Nanobody design against a Microbacterium YbaB/EbfC family protein

Target, a YbaB/EbfC DNA-binding family protein from Microbacterium: MYGSPEETLARIEEDTRRAQERGEKLPMLQAAIADVRAKAVARTRDISVEVDAAGVIRDLEIADSALDRGGRRVSAEVMELVAKATKNARVRTLEVTTEIMGESDPIVGVVAAELIPDQEDDGVTRRGGLR

Starting nanobody, numbered sequentially along the chain: QVQLVESGGGLVQPGGSLRLSCAASGFTVELYQTAWFRQAPGKEREGVSWLSPMDDSTTYVDSVKDRFTISRHNANNTVYLQMNMLKPEDTAIYYCAAVLSSRLRRDPKDYSYWGQGTQVTVSS

Modelled complex:
């Protein structure tokens, strides 16, 4: 037994409603991503970095005690913390995207792909002249 | 499609060691809260070890603390459980699990992805 006219209309109405809800959710998602902040703290707890979803530094705190180990070491630690905070921001962004849009929304895959390095082209072609 | 595949289980004598592997595909395991759970016959599935994506912090249930080590190798998208000083009460099916969460999730019900499990048997 296949869809009746009533079942077909209900399916169309449901699809329209879902598209409308998705359109309303996209501005909410953009605002939520803009509000993402993620922090990383040194093991010594005297340096911390906070970044936004794009990895832009929004706060950097270096206590006077950290300066005892010299500028070179402090600089290296800051760079490591920025990388950590940026990864944390990516985790938060993906989590927020899933919460707002739902796990099944195609945009979740797009956001996840942006978190994966872009060189997973495996280098093997089905039609290449390689043999 | 998301997959977790455990390996490395087997039979070992008390005091021995095993290293379990959990290979992930379809997602970047580094970005996920990952965990090992185990289930002995007639018992409920219980947490063993947890690894946070946010700070790579590790958490262990008291009974395995200082004997088990959870770790992750990002290059091969794999989580490990090194099990040392194994005891007969460690005998169980071990499961790898993952969930997208910035917070520690101890309850197995909070986990989205599960492996099929690998048997660990500790007996003389």
């Amino acid at each position: 037994m296949y869809g009746s006219p009533e079942e077909t209309l209900a399916r169309i109405e449901e699809d329209t409603r879902r598209a409308q809800e998705r359109g309303e959710k996209l501005p909410m998602l953009q605002a939520a991503i803009a509000d993402v902040r993620a922090k990383a703290v040194a093991r010594t707890r005297d340096i911390s970095v906070e970044v936004d979803a794009a990895g832009v530094i929004r706060d950097l705190e270096i206590a006077d005690s950290a300066l005892d180990r010299g500028g070179r070491r402090v600089s290296a630690e800051v760079m490591e913390l920025v990388a950590k905070a940026t990864k944390n921001a990516r985790v938060r962004t993906l989590e927020v995207t899933t919460e707002i849009m739902g796990e099944s929304d195609p945009i979740v895959g797009v956001v996840a792909a942006e978190l994966i390095p872009d060189q997973e082209d495996d280098g093997v072609t089905r039609r290449g002249g390689l043999r | 499609q998301v997959q977790l595949v455990e390996s490395g289980g087997g039979l070992v004598q008390p005091g021995g060691s095993l290293r379990l592997s959990c290979a992930a595909s379809g997602f970047t395991v580094e970005l996920y809260q990952t965990a090992w759970f185990r289930q002995a016959p007639g018992k409920e599935r219980e947490g063993v070890s947890w690894l946070s994506p946010m700070d790579d912090s590790t958490t262990y249930v008291d009974s395995v603390k200082d004997r088990f080590t959870i770790s992750r190798h990002n290059a091969n998208n794999t989580v490990y459980l090194q099990m040392n000083m194994l005891k007969p009460e460690d005998t169980a099916i071990y499961y790898c699990a993952a969930v997208l969460s910035s917070r520690l999730r101890r309850d197995p019900k909070d986990y989205s992805y599960w492996g099929q499990g690998t048997q660990v048997t500790v007996s003389s």

All structures and binding effects described here were computed, and none was measured.

1. The binder was modified by S to R at position 101, and its predicted affinity fell. S101, in CDR3, had only grazed the target's E95. Arginine might have paired with that acidic side chain, but the mutant could not be placed reliably on the target, so no contacts explained the loss.

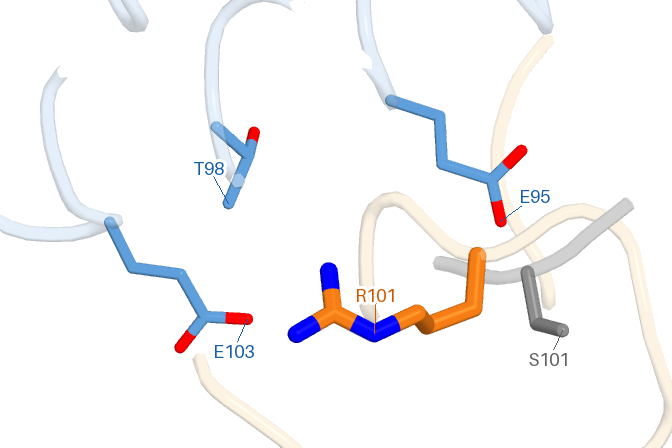
S to R at position 101, with the old side chain gray, the new one orange, and target residues E95, T98 and E103 blue. Here and below, any dashes link polar atoms that lie close in one sampled model; the discussion ignores those that don't recur across predictions.

2. As a variant of the parent sequence, the mutant with S to Y at position 101 was a much weaker predicted binder. A bulky ring replaced the small serine beside the target's E95, and no dependable binding mode emerged. Large side chains may have been hard to accommodate here in the starting loop.

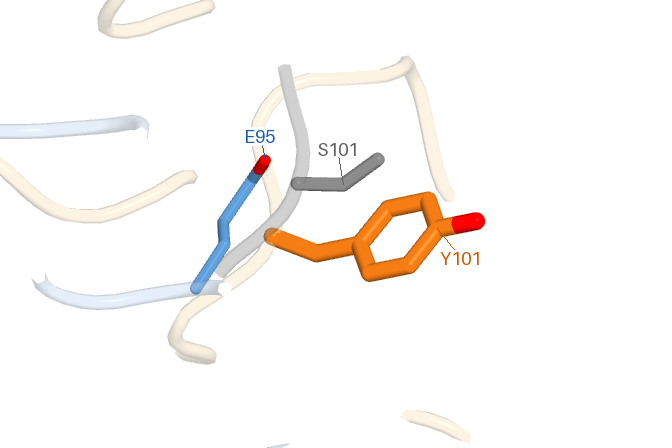
S to Y at position 101, beside target residue E95.

3. Scoring of V to L at position 99, S to T at 102, R to Y at 105 and Y to F at 111 placed predicted binding far below that of the parent sequence. Of these CDR3 residues, only S102 had steadily engaged the target, hydrogen bonding to its E95 through both backbone and side chain. Disturbing those bonds was a plausible cause, but the modelled complex was uncertain and no change was isolated.

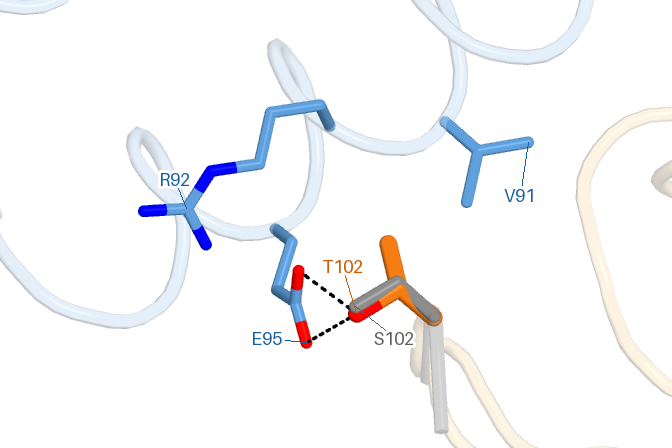
S to T at position 102, with target residues V91, R92 and E95.

4. With L to F at position 31, P to V at 53, L to N at 100 and S to T at 112, affinity was expected to stay about the same. In CDR1, F31 reached beyond the target's V91 to K87 and R90, while V53 in CDR2 preserved proline's contacts. N100 gave up packing against the target's E95 but hydrogen bonded to T98 and the L94 backbone. The binder's T112 and Y32 settled against target residues E103 and L94 respectively, while its E30 lost a salt bridge to the target's K87. The new contacts brought no net benefit, and the parent sequence was kept.

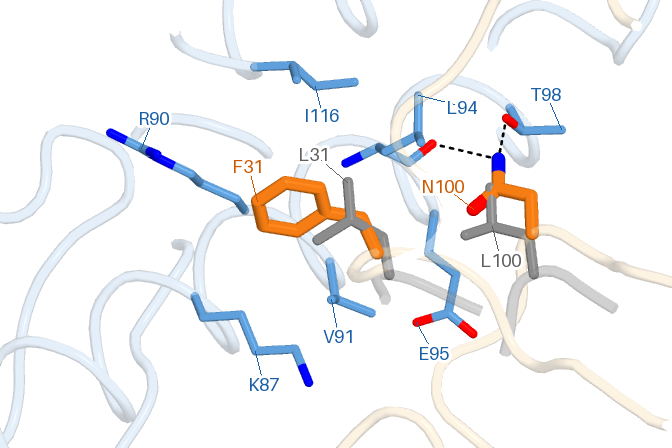
L to F at position 31 and L to N at 100, with target residues including K87, R90, V91, L94 and T98.

5. The binder was modified by T to H at position 28, Y to V at 32, L to Y at 100 and S to R at 101, and its predicted affinity rose sharply. Where L100 had rested against the target's L94 and E95, Y100 covered L94, T98 and V108, a largely nonpolar patch suited to a ring. R101 hydrogen bonded to the target's T98 and formed a salt bridge with E103, which also gained a hydrogen bond from the binder's S112. In CDR1, L31 added packing against the target's K87 and L94, although E30 lost its salt bridge. H28 only brushed the target's A112 and I116, and V32 made no lasting contact. Since R101 alone had been unfavorable, the gain apparently depended on its companions. This mutant became the parent sequence.

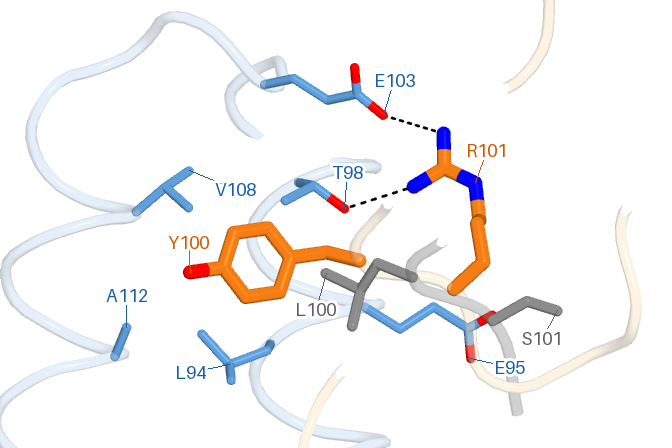
L to Y at position 100 and S to R at 101, with target residues including L94, T98, E103 and V108.

6. As a variant of the new parent sequence, the mutant with R to S at position 101 was predicted to bind about equally well. Arginine's bonds to the target's T98 and E103 disappeared, the binder shifted, and its S112 packed against E103. The reversion suggested that the preceding gain lay among positions 28, 32 and 100 and did not require the salt bridge. R101 was retained.

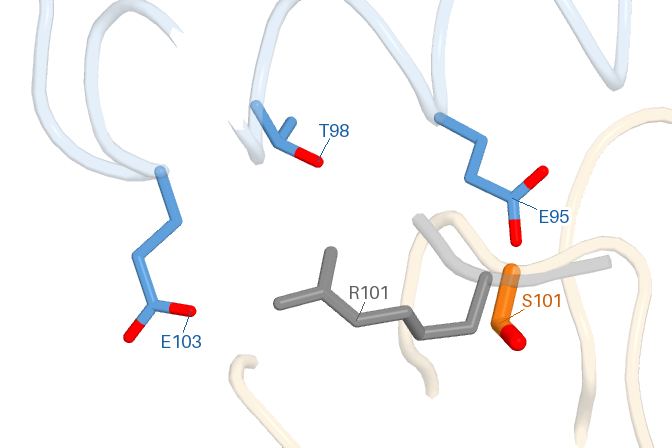
R to S at position 101, with target residues E95, T98 and E103.

7. Scoring of P to M at position 53 put predicted binding far below that of the parent sequence. P53 had made a backbone hydrogen bond to the target's K87 and nestled against V91. The mutant had no convincing placement, perhaps because a long, flexible side chain fitted poorly where compact proline had supported the loop.

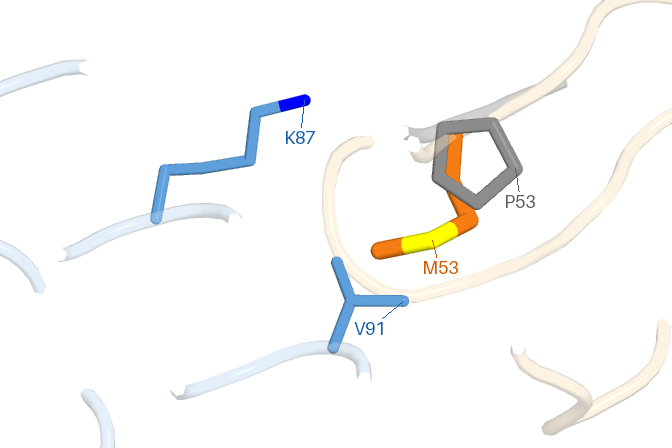
P to M at position 53, laid onto the parent sequence's pose, with target residues K87 and V91.

8. With M to Y at position 54, affinity was expected to decrease. M54 had lain across the target's N88, V91 and R92, and tyrosine lost the contact with R92. Flexible methionine probably followed this helical surface better than a rigid ring. New packing of the binder's E30 and R101 against the target's K87 and E95, respectively, did not compensate.

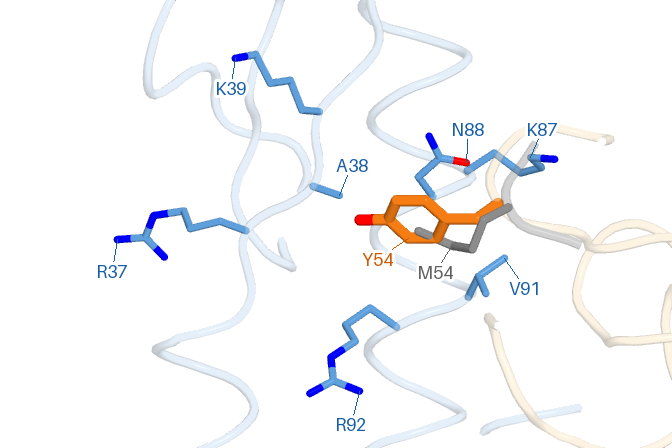
M to Y at position 54, with target residues including N88, V91 and R92.

9. The binder was modified by R to Y at position 101 and S to D at 102, and its predicted affinity held roughly steady. Y101 leaned on the target's E95 in place of arginine's polar bonds. D102 lost serine's hydrogen bonds, touched the target's V91 and brought a negative charge near E95. The binder also shifted, its F27 meeting the target's A112 and its H28 bonding to the backbone of A112 and A113, which may have offset the repulsion. Neither change was carried forward.

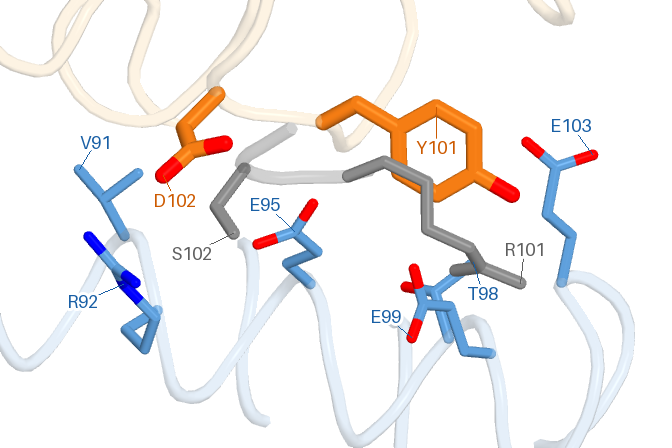
R to Y at position 101 and S to D at 102, with target residues including V91, E95, T98 and E103.

10. As a variant of the parent sequence, the mutant with E to M at position 30, Y to F at 100, R to Q at 101 and S to Y at 102 was a far weaker predicted binder. It lacked both the charge that had paired with the target's E103 and the serine that had bonded to E95. With no trustworthy complex and several simultaneous changes, the cause remained unresolved.

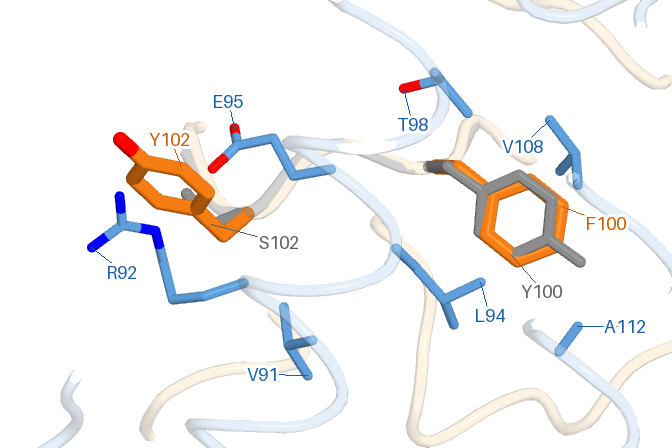
Y to F at position 100 and S to Y at 102, laid onto the parent sequence's pose, with target residues including L94, E95 and T98.

11. Scoring of P to I at position 53 left predicted binding far below that of the parent sequence. I53 kept the backbone hydrogen bond to the target's K87 and the contact with V91, and it packed against K87 while the binder's L31 ceased to. So small a rearrangement hardly explained the drop. Since valine had been tolerated in mutant 4, albeit among other changes, the extra bulk may have mattered.

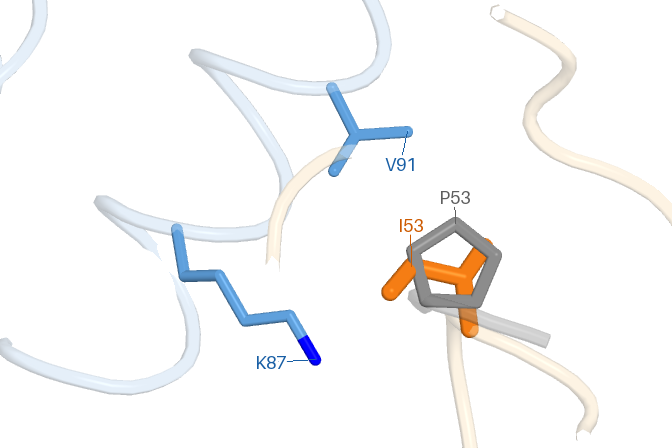
P to I at position 53, with target residues K87 and V91.

12. With P to S at position 53 and M to D at 54, affinity was expected to decrease steeply. Both original residues had covered the target's V91, and the mutant found no reliable orientation. Polar and charged replacements probably suited that nonpolar side chain poorly, though their effects could not be separated.

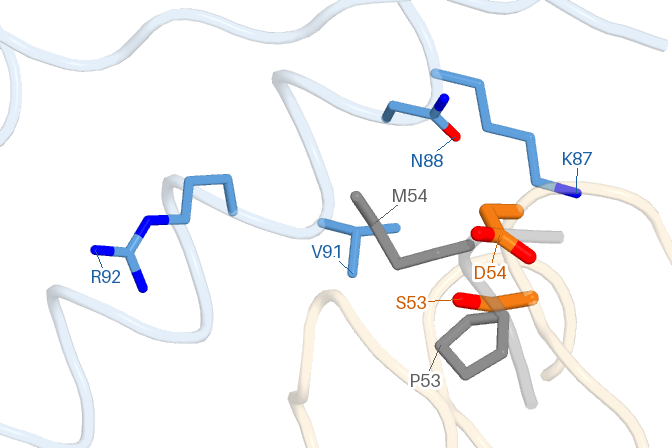
P to S at position 53 and M to D at 54, with target residues K87, N88, V91 and R92.

13. The binder was modified by Y to W at position 100, and its predicted affinity rose. The larger ring stayed against the target's L94 and T98 and reached A112 instead of V108. Elsewhere, the binder's H28 bonded to the backbone of target A113, its L31 traded target L94 for R90, and its R101 packed against target E95. Tryptophan may have improved both the local fit and the seating of CDR1. This mutant became the parent sequence.

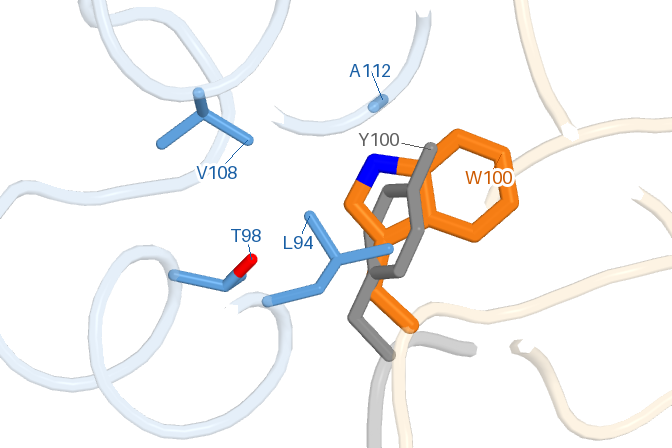
Y to W at position 100, with target residues L94, T98, V108 and A112.

14. As a variant of that parent sequence, the mutant with S to K at position 102 was a much weaker predicted binder. Lysine offered a charge complementary to the target's E95, yet serine's hydrogen bonds to that residue gave way to no credible complex. Given that aspartate had been tolerated in mutant 9, a short side chain seemed more important here than charge.

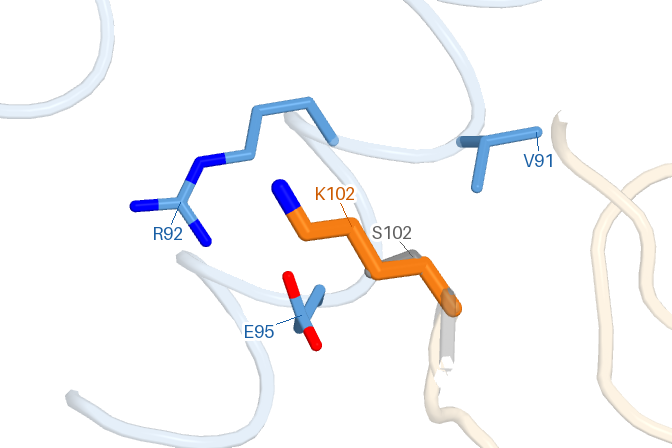
S to K at position 102, with target residues V91, R92 and E95.

15. Scoring of W to N at position 100 and R to K at 101 placed predicted binding above that of the parent sequence. N100 gave up the target's A112 but still packed against L94 and T98, adding a hydrogen bond to T98. K101 formed a salt bridge with the target's E99, where arginine had leaned on E95. The binder shifted, and its H28 gained hydrogen bonds to the target backbone at A112 and E114. These polar contacts plausibly outweighed the lost ring, though neither change was tested alone. Both were kept.

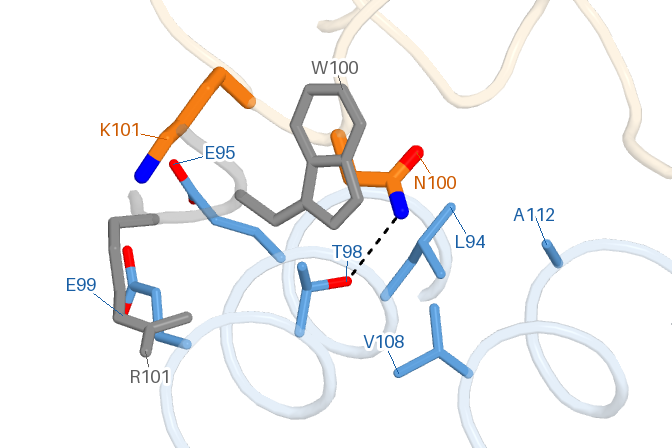
W to N at position 100 and R to K at 101, with target residues including L94, E95, T98 and E99.

The best design overall was mutant 15: QVQLVESGGGLVQPGGSLRLSCAASGFHVELVQTAWFRQAPGKEREGVSWLSPMDDSTTYVDSVKDRFTISRHNANNTVYLQMNMLKPEDTAIYYCAAVNKSRLRRDPKDYSYWGQGTQVTVSS

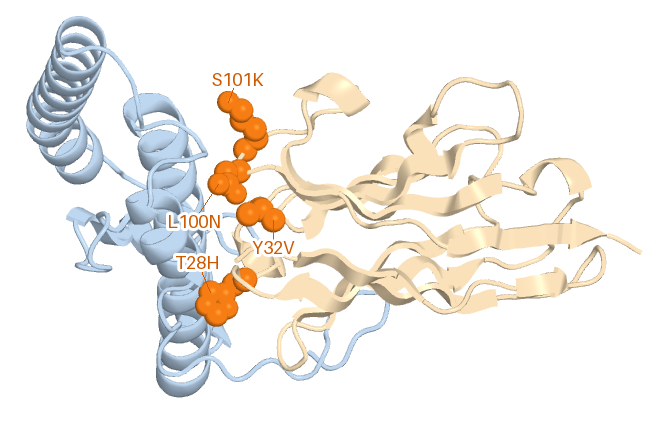
The whole final complex, with the target pale blue, the binder pale orange and side chains that differ from the start as orange spheres.

Carrying H28, V32, N100 and K101, this design had a confidently modelled interface and far better predicted binding than the start. The predictions favored nonpolar cover around the target's V91, supplied by the binder's L31, compact P53 and flexible M54, with its D56 pairing with the target's K87. They also favored designs with H28 bonded to the target backbone from A112 to E114, although that change was never isolated.

In CDR3, the predictions favored a small hydrogen-bonding residue, S102, facing the target's E95, and a side chain at position 100 engaging the target's L94 and T98. Tryptophan served better there than tyrosine, and asparagine paired with K101 better still. Position 101 depended on context, and a salt bridge from it did not guarantee a gain. The changes to avoid, by prediction, were larger side chains at position 53, tyrosine at 54, polar replacements at 53 and 54 together, and a long residue such as lysine at 102.